# Mutations in an antibody Fv against the human NLRP2 pyrin domain

The starting design is an antibody Fv whose position on its target cannot be predicted with confidence. That target is the pyrin domain of human NACHT, LRR and PYD domains-containing protein 2 (NLRP2). All structures and binding effects are computed by a model, not measured.

Target sequence: MVSSAQMGFNLQALLEQLSQDELSKFKYLITTFSLAHELQKIPHKEVDKADGKQLVEILTTHCDSYWVEMASLQVFEKMHRMDLSERAKDEVRE

Starting design: VH: QITLKESGPTLVKPTQTLTLTCTVSGFSDKRYVDNWIRQPPGKALEWLGVIFGRGTAIYNAAFMSRLTITKDNSKNQVVLTMNNMDPVDTATYYCARMDFGELIIGMAYWGQGTLVTVSS VL: DIQMTQSPSSLSASVGDRVTITCKASQDIIMLLAWYQQKPGKAPKLLIYDATKRATGVPDRFSGSGYGTDFTFTISSLQPEDIATYFCQQGFIPPWTFGQGTKLEIK

A model of the two together, with the target as the first chain:
């Protein structure tokens, strides 16, 4: 399975809350923060061009969805977007 | 209640392969991520690796040439295989579970541990 | 790898005392720090996650603080059952590394 069907929160919806500048920062951080072997598989050129929906598809195609969840929360915290990480946690609790 | 229990040999000779099984019991709808961690006598805990929901494993680079972690969801088991054991690998081995249903990045559930001694 | 340095390595205190243990990360881990209690012959027990949040069922005398690289774990009023080794763990980047531990004894 290469889809994001098992994620506990809607990452696409959270990424859609970002401005274009913020989305570019998310892309930079998710690809550079993620030095683990799993995330070395991400095709960086495709990430550069992706919108929020396409980015979720790229990440979940190349990485375990649980890892994508963990990395995304860490990146939101690093971006000082704790409002998005708290929304994600709230969605998982429901 | 979720419980974890490690099982496998307690005495292994140098160069042999260690296989430990973590059996998870208890019903839960929650999402979990499982880890193997060891503690040499009198020393700090060492994280060995993790296995995610779809079976992807990530290993500590210090051990990755000798480690395999697999899971069998039909049996609720997580298996550690560690090749080429050496006396320095003597430790208590734990399986531990992160609660992804709460997005807790910490080991919320631990097995009781099993001491594995590696000696001639 | 991110190294976690605890201090002190051991301490003695009396019942009712306030106990403080520190943990320093070798690089910024934001708030992704956990604290564990380990009693002799037992598995560790998670007390604090995300630097400040108590795990379910953990008494409120246990608390944590910190962000970035410097973290503090506090027992506000030491009880006899709190004799244990305490250690921190970063959850930011694998390998998830642990501090060496602080052995707490009652005088």
């Amino acid at each position: 399975m290469v889809s994001s069907a098992q994620m506990g929160f809607n990452l696409q919806a959270l990424l859609e809350q970002l401005s274009q500048d913020e989305l570019s920062k998310f892309k930079y951080l998710i690809t550079t923060f993620s030095l683990a072997h799993e995330l070395q598989k991400i095709p960086h050129k495709e990430v550069d061009k992706a919108d929020g929906k396409q980015l979720v598809e790229i990440l979940t195609t190349h990485c375990d969805s649980y890892w994508v969840e963990m990395a995304s929360l860490q990146v939101f915290e690093k971006m000082h977007r704790m409002d998005l990480s708290e929304r994600a946690k709230d969605e998982v609790r429901e | 209640q979720i419980t974890l229990k490690e099982s496998g040999p307690t005495l292994v000779k140098p160069t042999q392969t260690l296989t430990l099984t973590c059996t998870v019991s208890g019903f839960s709808d929650k999402r979990y991520v499982d880890n193997w961690i060891r503690q040499p006598p009198g020393k700090a805990l060492e994280w060995l690796g993790v296995i995610f929901g779809r079976g992807t494993a990530i290993y500590n680079a210090a051990f990755m040439s000798r480690l395999t972690i697999t899971k069998d969801n039909s049996k609720n088991q997580v298996v550690l295989t560690m090749n080429n054991m050496d006396p320095v690998d003597t430790a208590t081995y734990y399986c531990a579970r992160m609660d992804f249903g709460e997005l807790i990045i910490g080991m919320a559930y631990w097995g009781q541990g099993t001491l594995v001694t590696v000696s001639s | 790898d991110i190294q976690m340095t605890q201090s002190p390595s051991s301490l003695s205190a009396s019942v009712g005392d306030r106990v403080t243990i520190t943990c320093k990360a070798s690089q910024d881990i934001i708030m992704l720090l956990a604290w564990y209690q380990q009693k002799p012959g037992k598995a560790p027990k998670l007390l604090i996650y995300d630097a400040t949040k108590r795990a379910t069922g953990v008494p409120d005398r246990f608390s944590g603080s910190g962000y970035g690289t410097d973290f503090t774990f506090t027992i506000s009023s030491l009880q006899p059952e709190d004799i244990a080794t305490y250690f921190c763990q970063q959850g930011f980047i694998p390998p998830w590394t642990f501090g060496q531990g602080t052995k707490l004894e009652i005088k």

Numbering runs sequentially along each chain rather than by an antibody scheme. Each variant is made from and compared with the incumbent, the best design so far.

(1) Heavy-chain Arg31→Gln in CDR-H1 and Arg54→Gln in CDR-H2 are combined with light-chain Gly91→Val in CDR-L3. The variant ranks worse. It removes two positive charges and adds a branched side chain, but neither design has a reliable placement, so no contact or single mutation can be blamed.

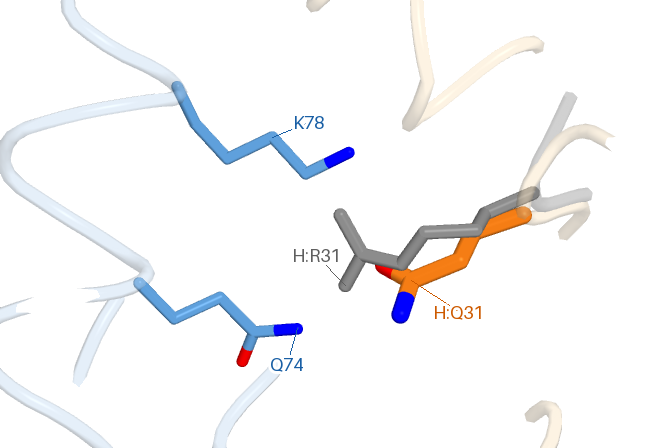
Heavy-chain Arg31→Gln with target Gln74 and Lys78, the old binder overlaid on the new pose, showing the old side chain in gray, the new in orange and target residues in blue. Only one of the repeated predictions is pictured each time, with dashes for its possible hydrogen bonds; the description keeps to bonds found in a majority of the models.

(2) Light-chain Phe92→His, in CDR-L3, gives a poorer predicted binder. Histidine offers a smaller, more polar ring, though with the pose unresolved it is unclear what that costs.

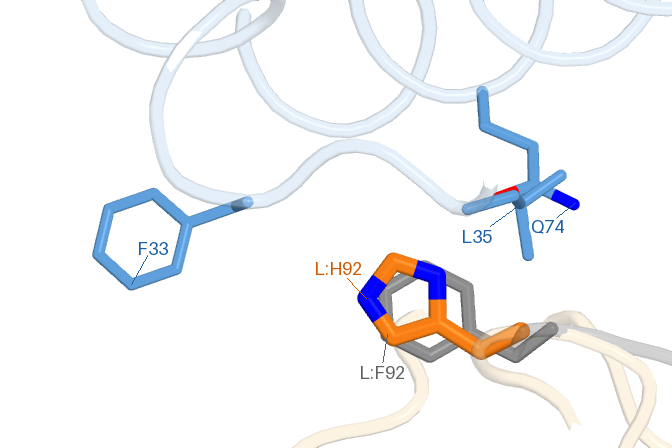
Light-chain Phe92→His with target Phe33, Leu35 and Gln74.

(3) Heavy-chain Tyr32→Trp, Ile58→Asn and Gly101→Phe alter CDR-H1, CDR-H2 and CDR-H3, respectively. The predicted effect is negative. Two positions gain aromatic bulk and one turns polar; their effects cannot be separated, and the pose stays uncertain.

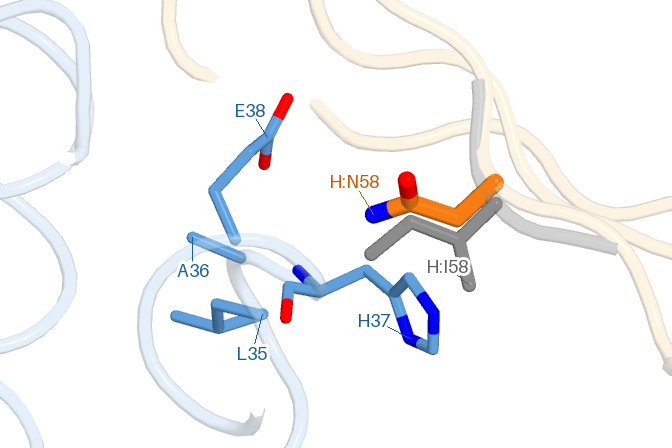
Heavy-chain Ile58→Asn with target Leu35, Ala36, His37 and Glu38, the old binder overlaid on the new pose.

(4) With heavy-chain Thr56→Lys in CDR-H2, the Fv is predicted to bind worse. A short polar side chain becomes long and positive, but there are no dependable contacts to explain the result.

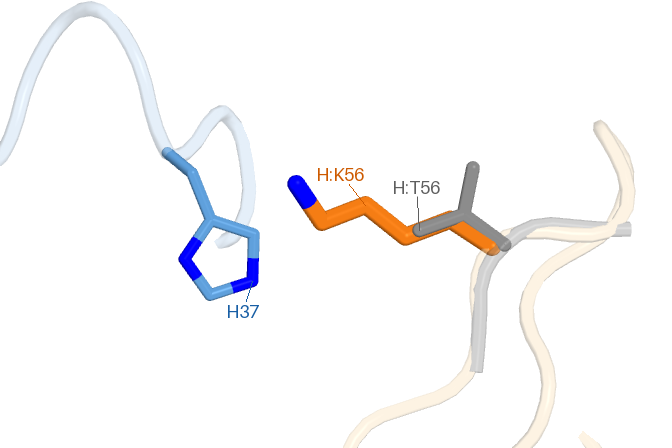
Heavy-chain Thr56→Lys with target His37, the old binder overlaid on the new pose.

(5) Heavy-chain Arg54→Tyr ranks worse. Exchanging this CDR-H2 charge for an aromatic ring leaves the placement unsettled, so the structural cause is unknown.

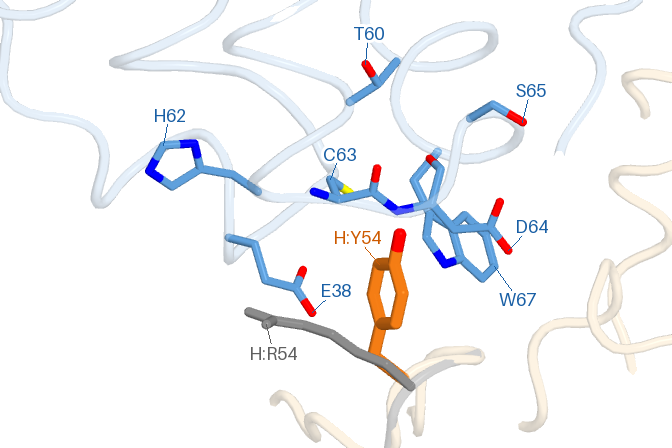
Heavy-chain Arg54→Tyr with target Thr60, Cys63, Asp64 and Trp67, the old binder overlaid on the new pose.

(6) Heavy-chain Tyr32→Pro and Arg54→Lys, together with light-chain Leu33→Val in CDR-L1, yield a poorer predicted binder. Proline constrains the CDR-H1 backbone, while the other mutations are conservative. Without a trustworthy pose, none can be singled out.

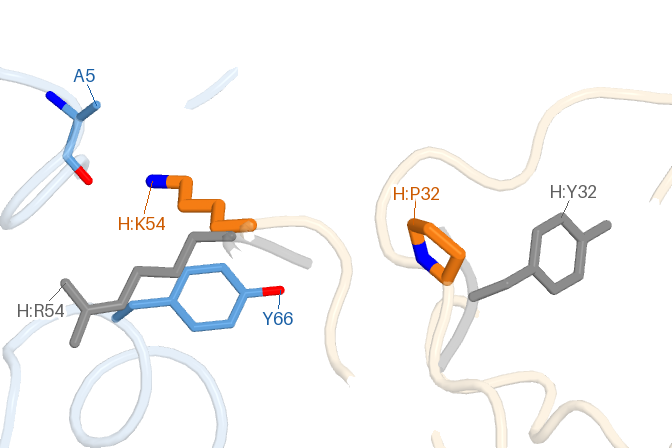
Heavy-chain Arg54→Lys and Tyr32→Pro with target Ala5 and Tyr66, the old binder overlaid on the new pose.

(7) For heavy-chain Arg31→Tyr in CDR-H1, the predicted effect is negative. A neutral ring replaces a flexible, charged side chain, and the contacts remain too uncertain to interpret. The starting design is still the incumbent.

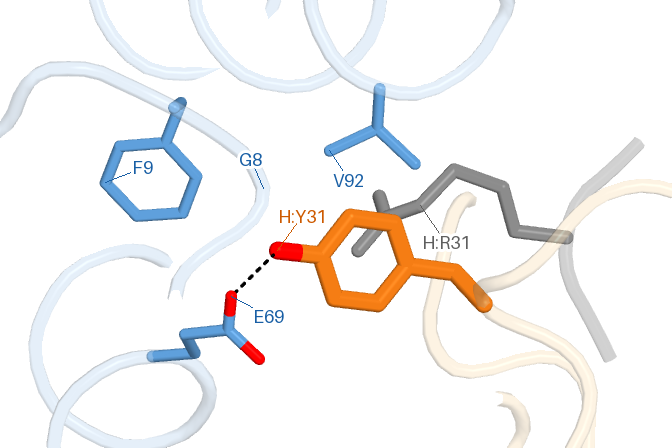
Heavy-chain Arg31→Tyr with target Gly8, Phe9, Glu69 and Val92, the old binder overlaid on the new pose.

(8) Light-chain Met31→Lys, in CDR-L1, ranks far better and becomes the incumbent. The Fv now adopts a well-defined pose, in which the lysine lies against target Glu77 and forms salt bridges with both Glu77 and Glu86. Neutral methionine cannot make these pairings, which plausibly anchor the light chain. Their benefit appears to outweigh the nearby positive charge of target Lys89.

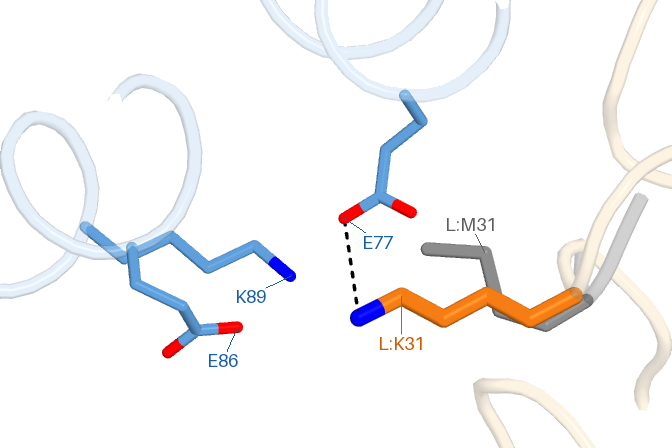
Light-chain Met31→Lys with target Glu77, Glu86 and Lys89.

(9) The variant carrying light-chain Lys53→Gln in CDR-L2 is predicted to bind worse. The lysine sits near target Lys89 and Arg93, so neutralizing it should ease repulsion, but glutamine finds no lasting contact. Elsewhere, light-chain Lys31 loses its salt bridge to target Glu77, and heavy-chain Val33 and Phe52 lose their packing against target Tyr66. These losses may outweigh a new salt bridge from heavy-chain Arg54 to target Asp64 and a contact between heavy-chain Thr56 and target Glu38.

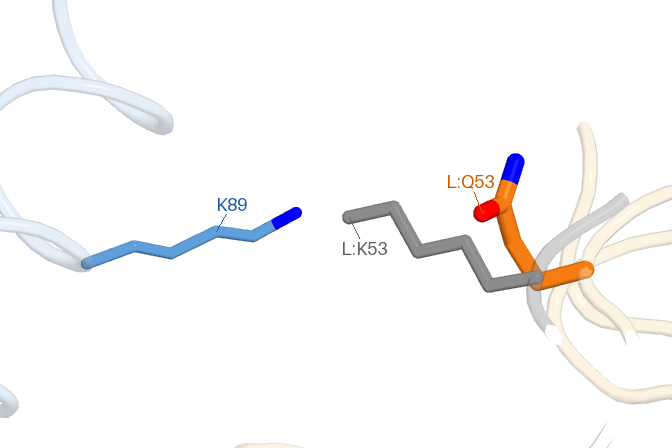
Light-chain Lys53→Gln with target Lys89.

(10) Heavy-chain Arg31→Lys produces a far poorer predicted binder. In the incumbent, the arginine rests against target Tyr66 and forms a salt bridge with target Glu69; with lysine, the Fv can no longer be placed reliably. Since the charge is preserved, the likely requirement is arginine's flat guanidinium group, which can lie against a ring while engaging a carboxylate.

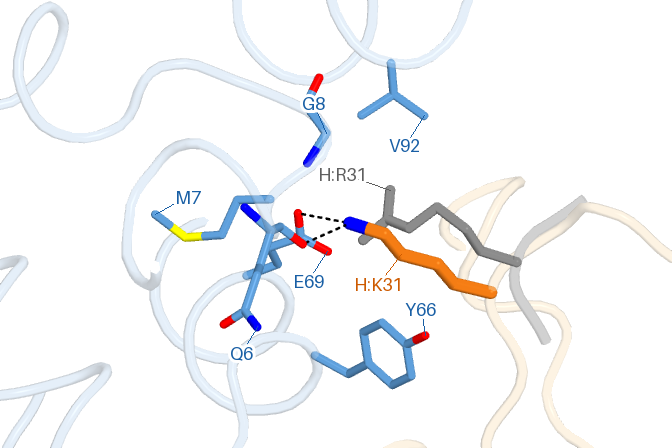
Heavy-chain Arg31→Lys with target Gln6, Tyr66, Glu69 and Val92.

(11) Heavy-chain Phe100→Pro, in CDR-H3, ranks worse. Phenylalanine spans target Tyr66, Glu69 and Met70, whereas the compact proline reaches only Tyr66. Light-chain Phe92 and Trp96 also lose contact with target Phe33 and Met70, respectively. Heavy-chain Leu103 gains packing against target Phe9 and Met70, apparently too little to make up for the aromatic contacts.

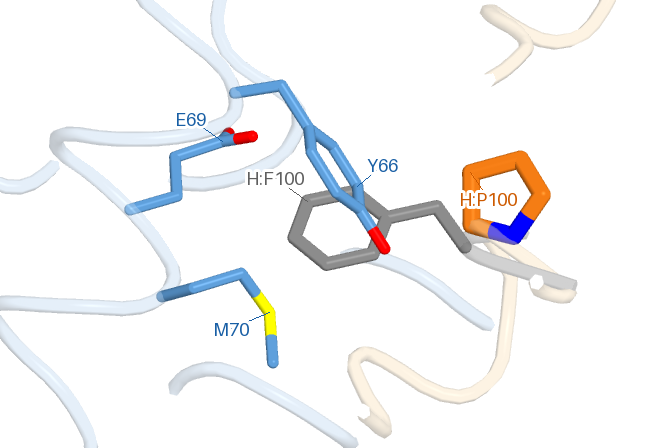
Heavy-chain Phe100→Pro with target Tyr66, Glu69 and Met70.

(12) Heavy-chain Ile105→Phe in CDR-H3 is combined with light-chain Gly91→Leu and Ile93→Leu in CDR-L3. The variant is a better predicted binder, and all three mutations are carried forward. Heavy-chain Phe105 keeps isoleucine's contact with target Met70 and extends to Leu73. Light-chain Leu93 settles against target Leu35, where isoleucine only grazes Phe33 and Leu35. Light-chain Leu91 brushes target Met70 and, like the glycine, Gln74. Heavy-chain Leu103 also gains contact with target Phe9, and light-chain Phe92 with target Lys78. Fuller hydrophobic coverage is a reasonable explanation, but the credit belongs to the set.

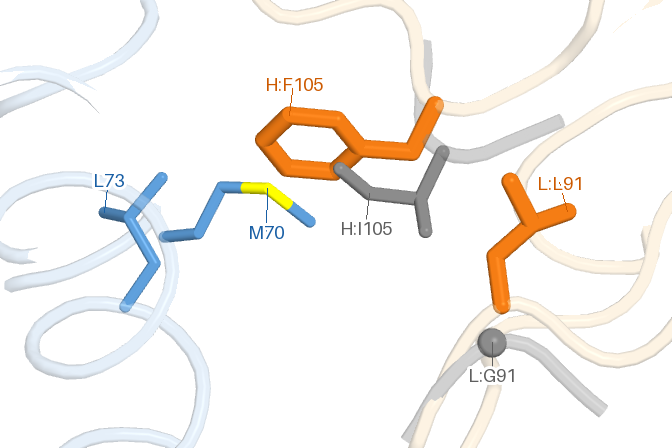
Heavy-chain Ile105→Phe and light-chain Gly91→Leu with target Met70 and Leu73.

(13) Heavy-chain Gly53→Ser, in CDR-H2, has a negative predicted effect. Glycine only skims target Asp64 and Tyr66, while serine sits against Tyr66. However, heavy-chain Arg54 and Thr56 lose their packing against target Asp64, and the arginine loses its hydrogen bond to the backbone of target Cys63. New heavy-chain contacts with target Ser65, Tyr66 and Met70 do not appear to compensate. Glycine may permit a loop shape that positions its neighbors better.

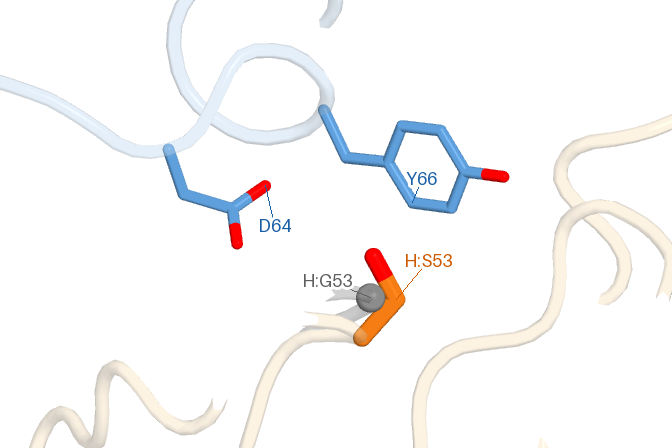
Heavy-chain Gly53→Ser with target Asp64 and Tyr66.

(14) Light-chain Leu32→Tyr, in CDR-L1, ranks slightly better and is retained. Leucine contacts target Gln74; tyrosine keeps that contact and reaches Glu77, adding packing and a hydrogen bond that leucine's side chain cannot supply. The backbone of light-chain Leu91 also gains a hydrogen bond to target Gln74. The margin may be small because heavy-chain Leu103 loses contact with target Phe9, as does light-chain Phe92 with target Lys78.

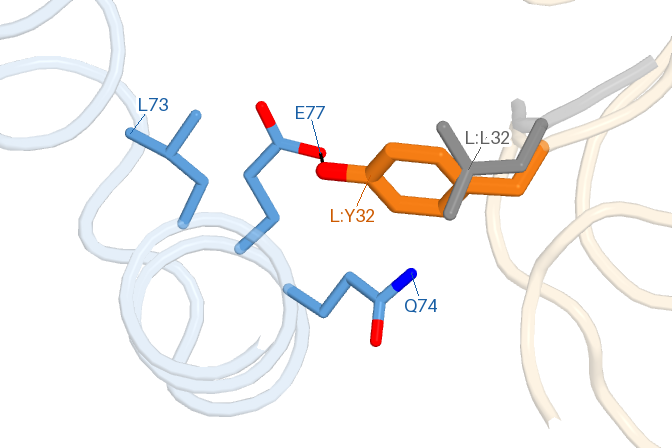
Light-chain Leu32→Tyr with target Leu73, Gln74 and Glu77.

(15) With heavy-chain Arg54→Asp, the Fv is predicted to bind far worse. The arginine lies against target Ser4 and Asp64, hydrogen-bonds to the backbone of target Thr60 and Cys63, and bonds to Asp64 through its own backbone. Aspartate loses all of this and places a negative charge beside target Asp64. The pose shifts: despite some new hydrophobic contacts, heavy-chain Phe52 and Thr56 leave target Asp64, and light-chain Ile30 leaves target Glu77. Repulsion probably compounds the loss of arginine's reach and hydrogen-bond donors.

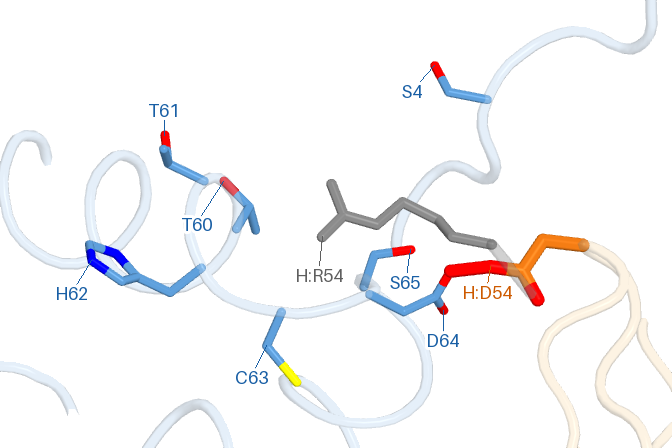
Heavy-chain Arg54→Asp with target Ser4, Thr60, Cys63 and Asp64.

(16) Heavy-chain Glu102→Tyr, in CDR-H3, gives a better predicted binder and is kept. Glutamate makes only glancing contact with target Arg93, and tyrosine is similarly peripheral, at target Val92 and Arg93. Elsewhere, heavy-chain Arg54 gains packing against target Val2. Removing a charge that forms no salt bridge may help, but the contacts do not clearly explain the gain.

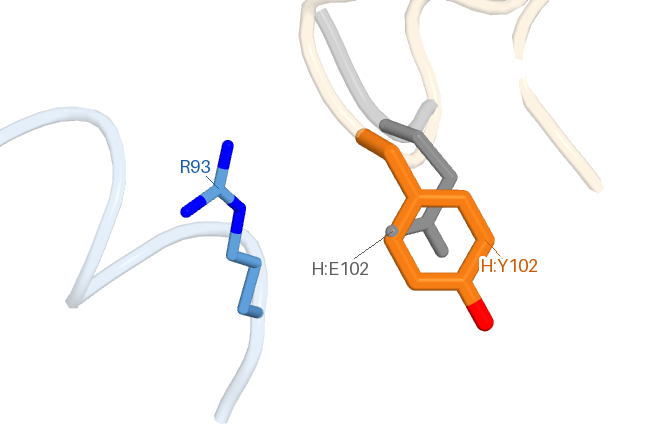
Heavy-chain Glu102→Tyr with target Arg93.

Variant 16 is the best design overall, ranking far better than the start and having a confidently predicted interface. It carries heavy-chain Glu102→Tyr and Ile105→Phe, and light-chain Met31→Lys, Leu32→Tyr, Gly91→Leu and Ile93→Leu.

Final design: VH: QITLKESGPTLVKPTQTLTLTCTVSGFSDKRYVDNWIRQPPGKALEWLGVIFGRGTAIYNAAFMSRLTITKDNSKNQVVLTMNNMDPVDTATYYCARMDFGYLIFGMAYWGQGTLVTVSS VL: DIQMTQSPSSLSASVGDRVTITCKASQDIIKYLAWYQQKPGKAPKLLIYDATKRATGVPDRFSGSGYGTDFTFTISSLQPEDIATYFCQQLFLPPWTFGQGTKLEIK

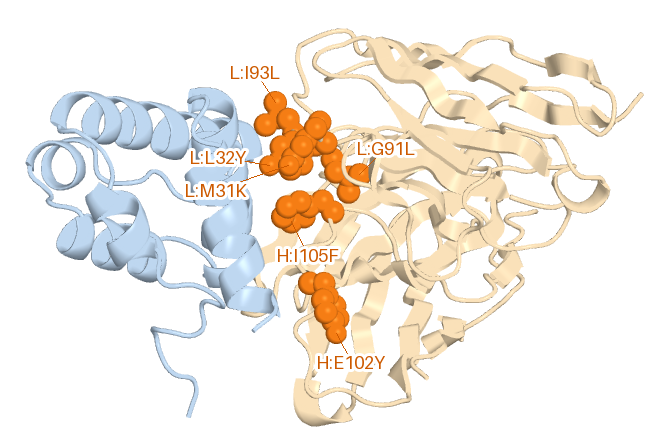
The final complex, with the target in pale blue, the binder in pale orange and the side chains that differ from the start as orange spheres.

Against this target, the predictions favor a hydrophobic center flanked by charged anchors. The center calls for large nonpolar side chains: heavy-chain Phe52, Phe100 and Phe105 and light-chain Trp96 surround target Met70, with the phenylalanines together covering target Tyr66, Trp67 and Leu73. Heavy-chain Leu103 and light-chain Phe92 extend this surface to target Phe9 and Phe33, respectively.

On one flank, the predictions favor lysine at light-chain position 31, facing target Glu77 and Glu86, with slight help from a hydrogen-bonding tyrosine at light-chain position 32. Light-chain Asp50 pairs with target Lys89, though no variant tests it. On the other flank, they favor arginine at heavy-chain position 31, against target Tyr66 and Glu69, and at heavy-chain position 54, beside target Asp64.

In the heavy chain, the predictions argue against an acid at position 54, lysine in place of Arg31, proline in place of Phe100 and serine in place of Gly53. They also disfavor neutralizing light-chain Lys53 with glutamine: a mutation that seems to remove a local repulsion can cost contacts elsewhere in the modelled interface.